# Mutants of an antibody Fv against a GIY-YIG domain protein

The target was a GIY-YIG domain-containing protein from Candidatus Kuenenbacteria, or possibly one domain of it: MSYKVYLLKSELDNTYYIGYTGDIENRLEYHNNGKVKYTSKKKPWRLIGYEEYNKENEARWREYTLKHNANEHYKFIKKVAKI

The starting design was an antibody Fv: VH: QVQLVQSGAEVKKPGSSVKVSCKASGYTFGNYFLHWVRQAPGQGLEWIGYILPSQGLIEYNQKFKDKATITADESTNTAYMELSSLRSEDTAVYYCARSQGGLAYWGQGTLVTVSS VL: DIQMTQSPSTLSASVGDRVTITCSASSSDSVIHWYQQKPGKAPKLLIYTASNLASGVPARFSGSGSGTEFTLTISSLQPDDFATYYCHQSYNNLKTFGQGTKVEVK

Numbering is sequential along each chain, with binder residues marked VH or VL. All structures and shifts in binding came from computation, not experiment.

The site joined an acidic stretch of the target, from loop residue Asp23 to Glu25 and Glu29 on a helix, with strands bearing Lys4, Leu47, Ile48 and Tyr50. In the starting design, CDR-L3 met target Asp23 and Asn26, both chains converged on target Glu25, and CDR-H2 lay across the strands. Each mutant was built on and compared with the working design, the best one so far.

## 1. VH position 33

Arginine in place of VH Phe33 was predicted to be strongly deleterious. The ring had rested against target Ile24 and Glu25, and the mutant could not be placed reliably. A flexible, charged chain probably replaced that packing poorly, despite the nearby acid.

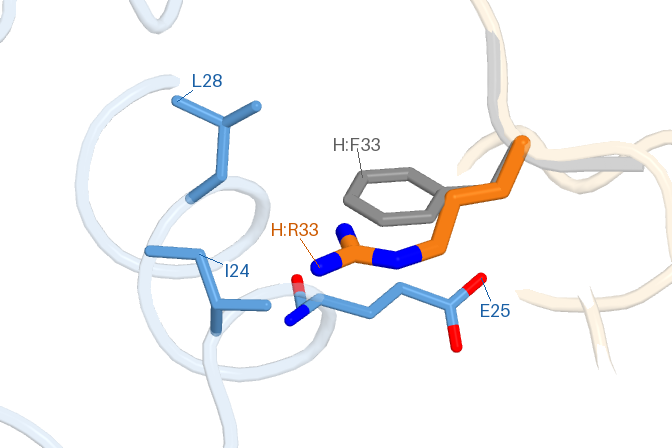
Arginine in place of VH Phe33, overlaid on the earlier pose, with the old side chain gray, the new one orange, and target Ile24, Glu25 and Leu28 blue. Throughout, dashed lines are the polar contacts of just the one model drawn; a bond that most other predictions lack is treated as absent in the text.

## 2. VH position 57

With arginine in place of VH Leu57, the prediction was strongly deleterious. Leucine had lain against target Lys4 and Tyr50. No dependable complex emerged, perhaps because the change put a positive charge beside the lysine.

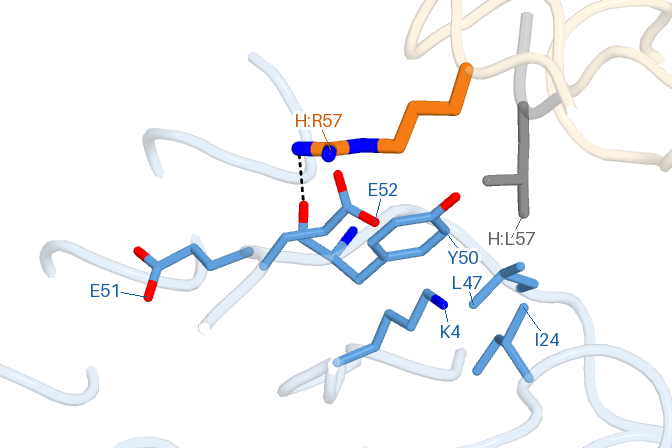
Arginine in place of VH Leu57, with target Lys4 and Tyr50.

## 3. VH position 57 and VL position 90

Alanine in place of VH Leu57 and arginine in place of VL Ser90 were together predicted to be highly deleterious. The serine had hydrogen-bonded to target Asp23 and Asn26. The mutant's placement was uncertain; either crowding there or lost leucine packing could have been responsible.

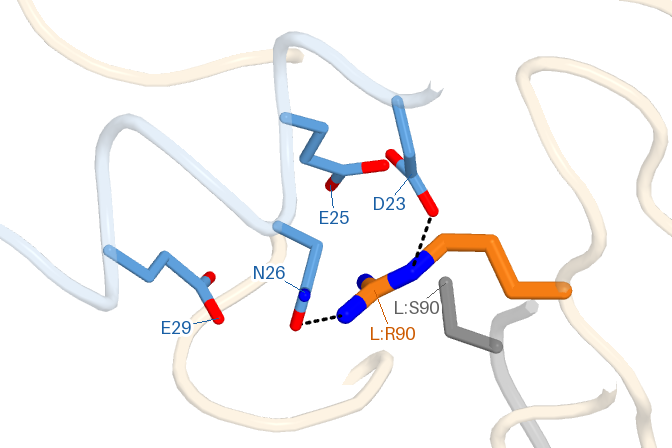
Arginine in place of VL Ser90, with target Asp23 and Asn26.

## 4. VH position 55

Tryptophan in place of VH Gln55 was predicted to be severely deleterious. Glutamine had hydrogen-bonded to the backbone of target Leu47 and Ile48. Modelling found no convincing arrangement, suggesting that the bulky indole fitted this strand poorly.

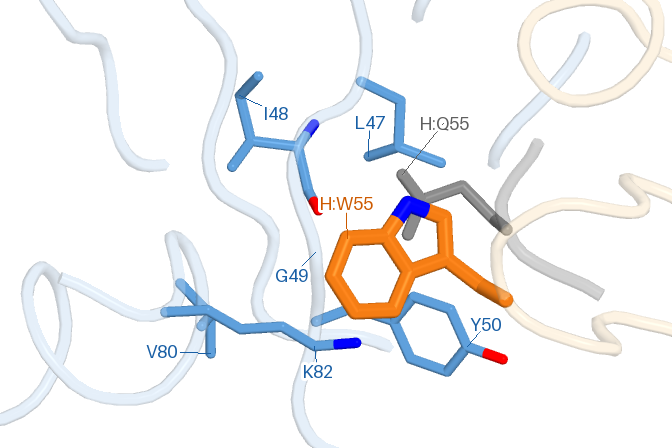
Tryptophan in place of VH Gln55, with target Leu47 through Tyr50.

## 5. VH positions 31 and 59

Tyrosine in place of VH Asn31, with asparagine in place of VH Glu59, was predicted to be beneficial, and both entered the working design. VH Tyr31 packed against target Arg46, which the old asparagine had only grazed. VH Asn59 made no lasting contact, giving up a salt bridge to target Lys4 but removing a negative charge near target Glu52. The pose also shifted, and neither change could be credited alone.

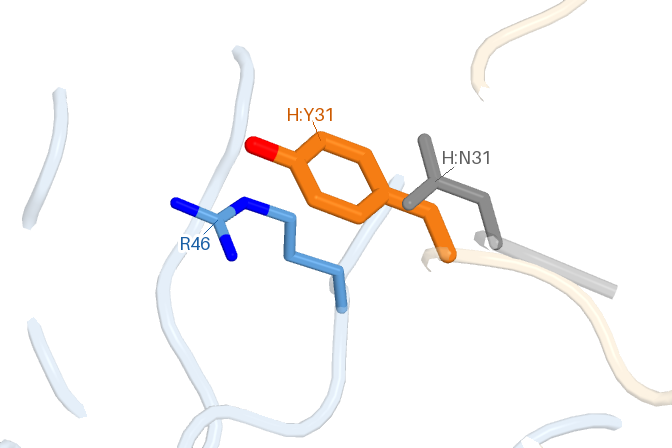
Tyrosine in place of VH Asn31, with target Arg46.

## 6. VH position 52

A deleterious effect was predicted for isoleucine in place of VH Leu52. Both isomers touched target Leu47, and the mutant gained hydrogen bonds elsewhere, to target Glu11 and Glu29. The contacts did not explain the decline.

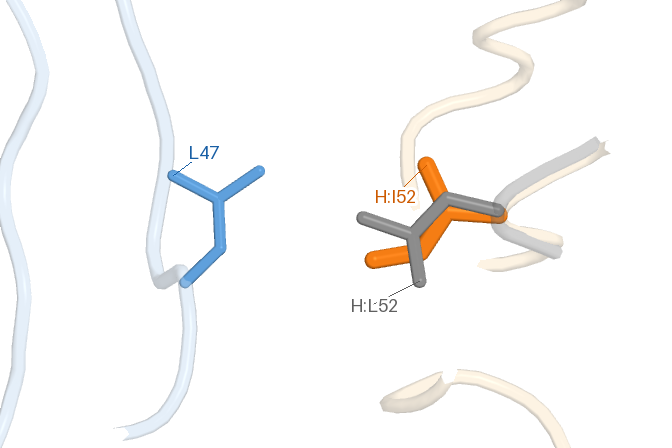
Isoleucine in place of VH Leu52, with target Leu47.

## 7. VH position 35

Arginine in place of VH His35 was predicted to be strongly deleterious. A hydrogen bond to target Glu25 became a salt bridge, but VL Ser90 and VL Asn93 lost backbone hydrogen bonds to target Asn26 and Asp23, respectively. Accommodating the longer side chain may have loosened CDR-L3's hold.

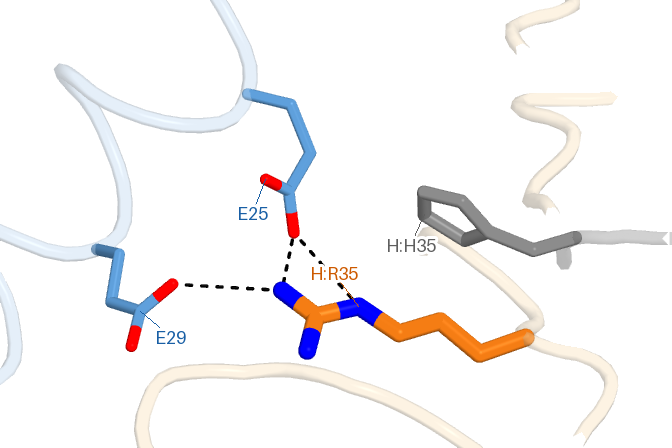
Arginine in place of VH His35, with target Glu25 and Glu29.

## 8. VH position 31 and VL position 48

Glutamate in place of VH Tyr31 plus threonine in place of VL Tyr48 gave a highly deleterious prediction. The VH ring had packed against target Arg46, and the VL framework ring against target Asn33. Without them no reliable pose was found, even though glutamate could in principle pair with arginine.

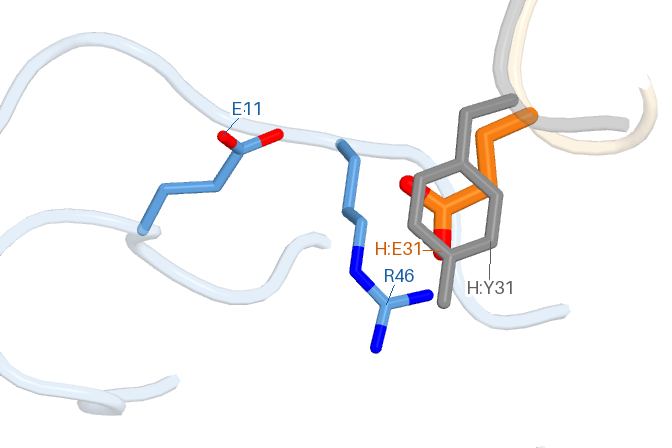
Glutamate in place of VH Tyr31, overlaid on the earlier pose, with target Glu11 and Arg46.

## 9. VH position 33 and VL position 31

The mutant with methionine in place of VH Phe33 and asparagine in place of VL Val31 was predicted to be strongly deleterious. The original pair had covered target Ile24, Glu25 and Asn26. The new complex was too uncertain to interpret, though poorer packing on the helix was plausible.

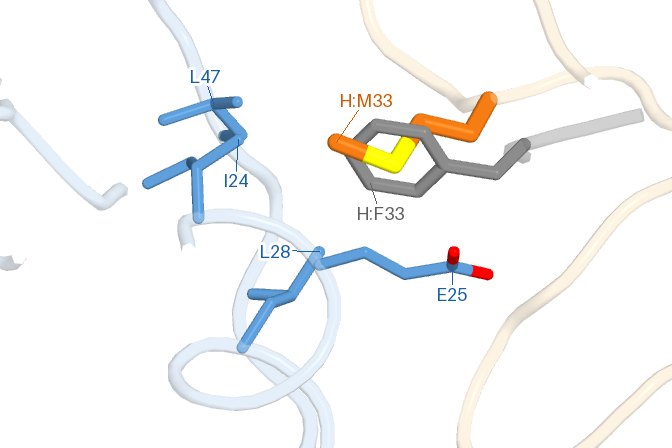
Methionine in place of VH Phe33, with target Ile24 and Glu25.

## 10. VH position 55 and VL position 91

Leucine in place of VH Gln55 and asparagine in place of VL Tyr91 were predicted to be neutral together and were not kept. Leucine lost the hydrogen bond to the backbone of target Ile48 but lay along target Leu47 through Tyr50, which may have compensated. VL residue 91 only brushed the target in either form.

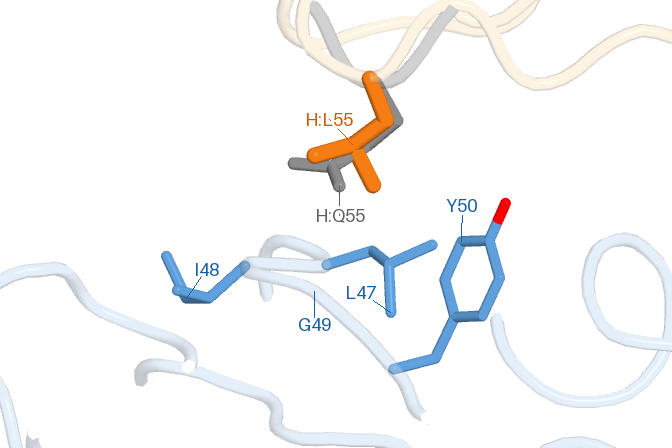
Leucine in place of VH Gln55, with target Leu47 through Tyr50.

## 11. VH position 52

Tyrosine in place of VH Leu52 was predicted to be strongly beneficial and joined the working design. It retained the packing against target Leu47, reached target Leu28 and hydrogen-bonded to the Leu47 backbone. VH Gln55 also settled against target Ile48. The ring seemed to bridge helix and strand, with its hydroxyl the likely backbone partner.

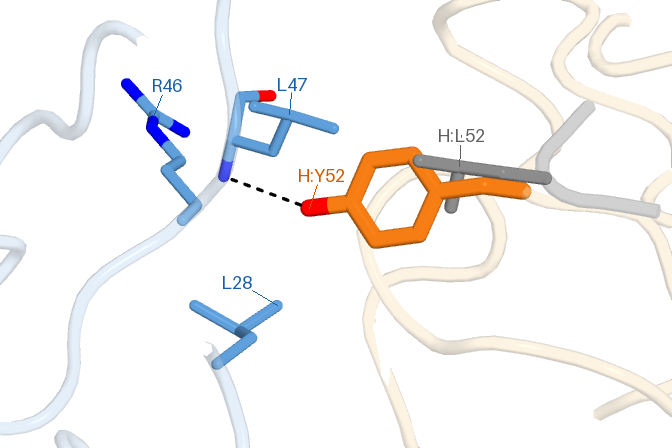
Tyrosine in place of VH Leu52, with target Leu28, Arg46 and Leu47.

## 12. VH position 52

For valine in place of VH Tyr52, the prediction was severely deleterious. Valine, presumably too short, made no stable target contact. VH Gln55 lost its strand packing and VH Gly101 its hydrogen bond to target Glu29, and new contacts elsewhere apparently fell short of compensating.

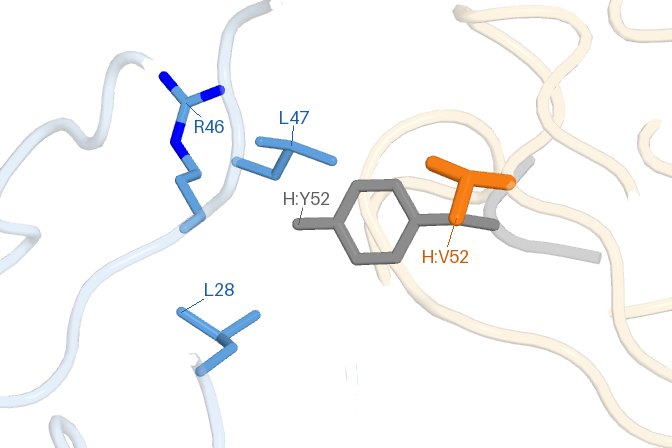
Valine in place of VH Tyr52, with target Leu28, Arg46 and Leu47.

## 13. VH positions 31 and 52

Glutamine in place of VH Tyr31, combined with tryptophan in place of VH Tyr52, was predicted to be strongly deleterious. Glutamine still met target Arg46. Tryptophan lay against target Leu47, Gly49 and Tyr50 but lacked the backbone hydrogen bond and the contact with target Leu28. Those losses were a plausible cause, although the changes were not separated.

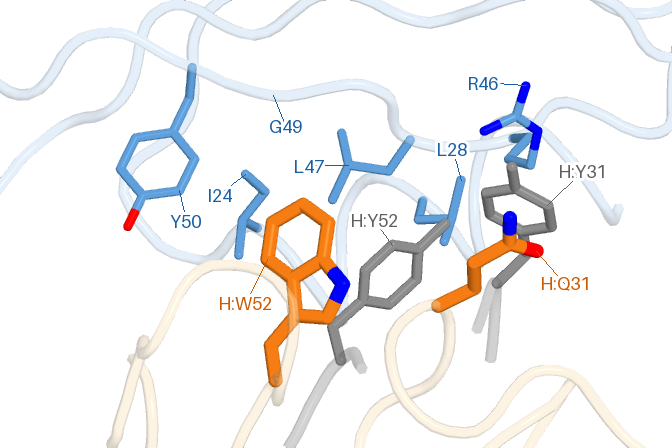
Tryptophan in place of VH Tyr52 and glutamine in place of VH Tyr31, with target Leu28, Arg46 and Leu47.

## 14. VH positions 33 and 52

Threonine in place of both VH Phe33 and VH Tyr52 was predicted to be highly deleterious. The rings had covered target Ile24, Glu25, Leu28 and Leu47. No trustworthy pose resulted, probably because two small polar residues could not fill that space.

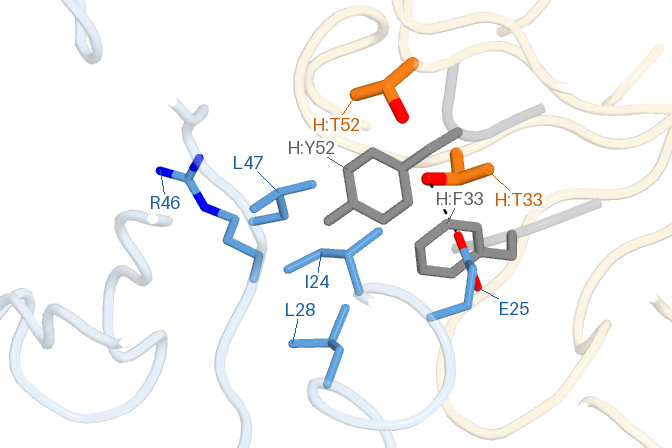
Threonine in place of VH Phe33 and VH Tyr52, with target Ile24, Glu25, Leu28 and Leu47.

## 15. VL position 95

Arginine in place of VL Lys95 was predicted to be beneficial and was carried forward. Both residues formed salt bridges with target Asp23 and Glu25, so the contacts alone did not explain the gain. The broad guanidinium group may have spanned the acids with better geometry.

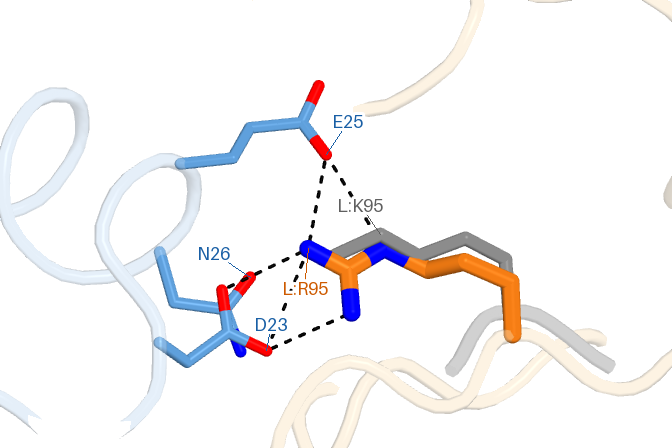
Arginine in place of VL Lys95, with target Asp23 and Glu25.

## 16. VH positions 50 and 52

With phenylalanine in place of both VH Tyr50 and VH Tyr52, the predicted effect was strongly deleterious. VH residue 50 remained marginal to the interface. VH Phe52 still packed against target Leu47 but lost the backbone hydrogen bond and its reach to target Leu28. This suggested a role for the VH Tyr52 hydroxyl without isolating it.

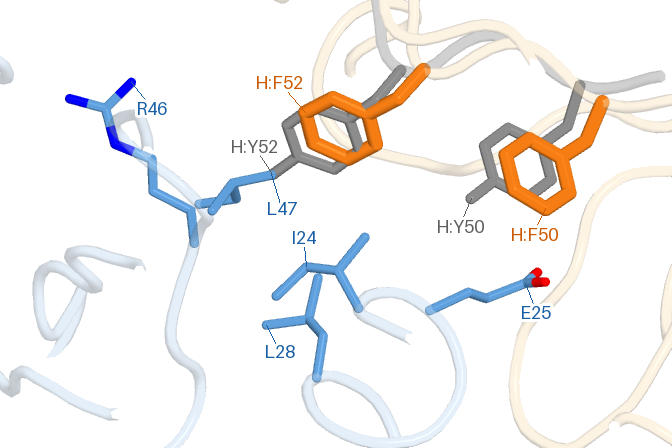
Phenylalanine in place of VH Tyr50 and VH Tyr52, with target Glu25, Leu28 and Leu47.

## 17. VH position 33

Tyrosine in place of VH Phe33 was predicted to be severely deleterious. The ring stayed on target Glu25 but left target Ile24, while VH Leu57 parted from target Lys4. The site may have had no room for an added hydroxyl.

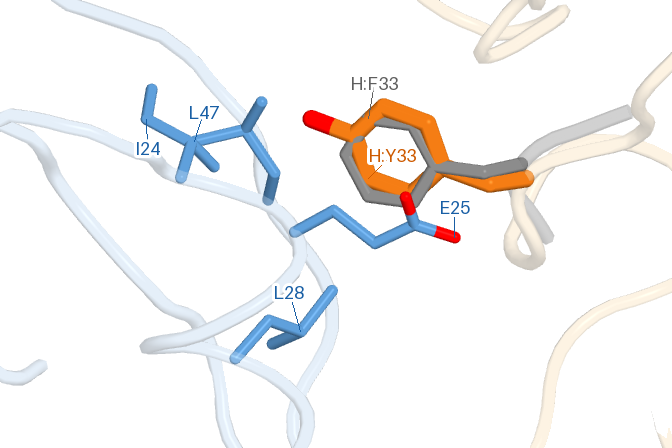
Tyrosine in place of VH Phe33, with target Ile24 and Glu25.

## 18. VH position 57

Methionine in place of VH Leu57 was predicted to be neutral and was not adopted. It preserved the packing against target Lys4 and Tyr50 and also reached target Ile24, so a similarly sized nonpolar chain appeared to serve about as well.

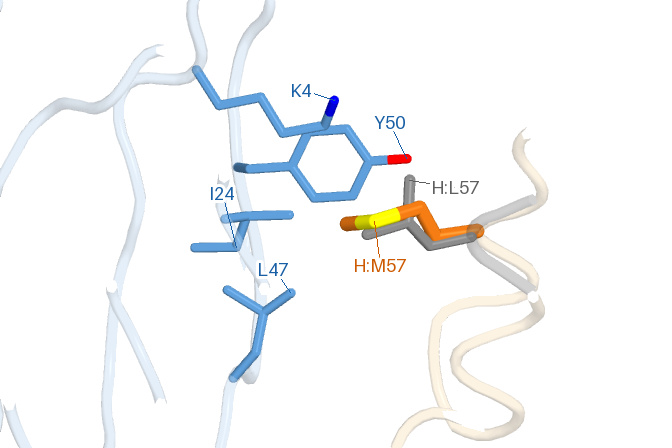
Methionine in place of VH Leu57, with target Lys4, Ile24 and Tyr50.

## The final design and the target's preferences

The best design overall was mutant 15: VH: QVQLVQSGAEVKKPGSSVKVSCKASGYTFGYYFLHWVRQAPGQGLEWIGYIYPSQGLINYNQKFKDKATITADESTNTAYMELSSLRSEDTAVYYCARSQGGLAYWGQGTLVTVSS VL: DIQMTQSPSTLSASVGDRVTITCSASSSDSVIHWYQQKPGKAPKLLIYTASNLASGVPARFSGSGSGTEFTLTISSLQPDDFATYYCHQSYNNLRTFGQGTKVEVK

It carried VH Tyr31, VH Tyr52, VH Asn59 and VL Arg95. Its interface was modelled with confidence, and it was predicted to bind far better than the starting design.

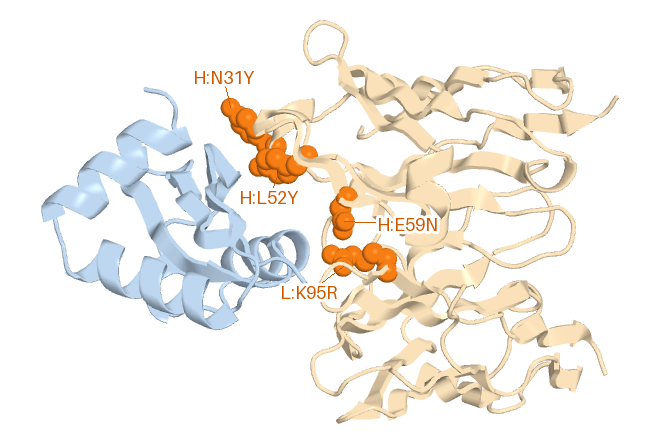
The final complex, with the target pale blue, the binder pale orange and side chains differing from the start as orange spheres.

On the target's hydrophobic patch, the predictions favored specific rings: phenylalanine at VH 33 against target Ile24, and tyrosine at VH 52 spanning target Leu28 and Leu47 while bonding to the strand backbone. They also favored leucine or methionine at VH 57 and glutamine at VH 55, where leucine was tolerated in a double mutant. VH Tyr31, finally resting against target Glu11 and Arg46, and uncharged VH Asn59 were favored as a pair.

On the acidic stretch, the predictions preferred arginine at VL 95, bridging target Asp23 and Glu25. Around it, VH His35 and VH Ser99 hydrogen-bonded to target Glu25, the VH Gly101 backbone to target Glu29, and the CDR-L3 backbone to target Asp23 and Asn26.

The predictions argued against adding positive charge indiscriminately, since arginine fared badly at VH 33, 35 and 57. They also disfavored tryptophan at VH 55, tyrosine at VH 33 and beta-branched residues at VH 52. New contacts appeared most useful when they left the existing packing and backbone hydrogen bonds intact.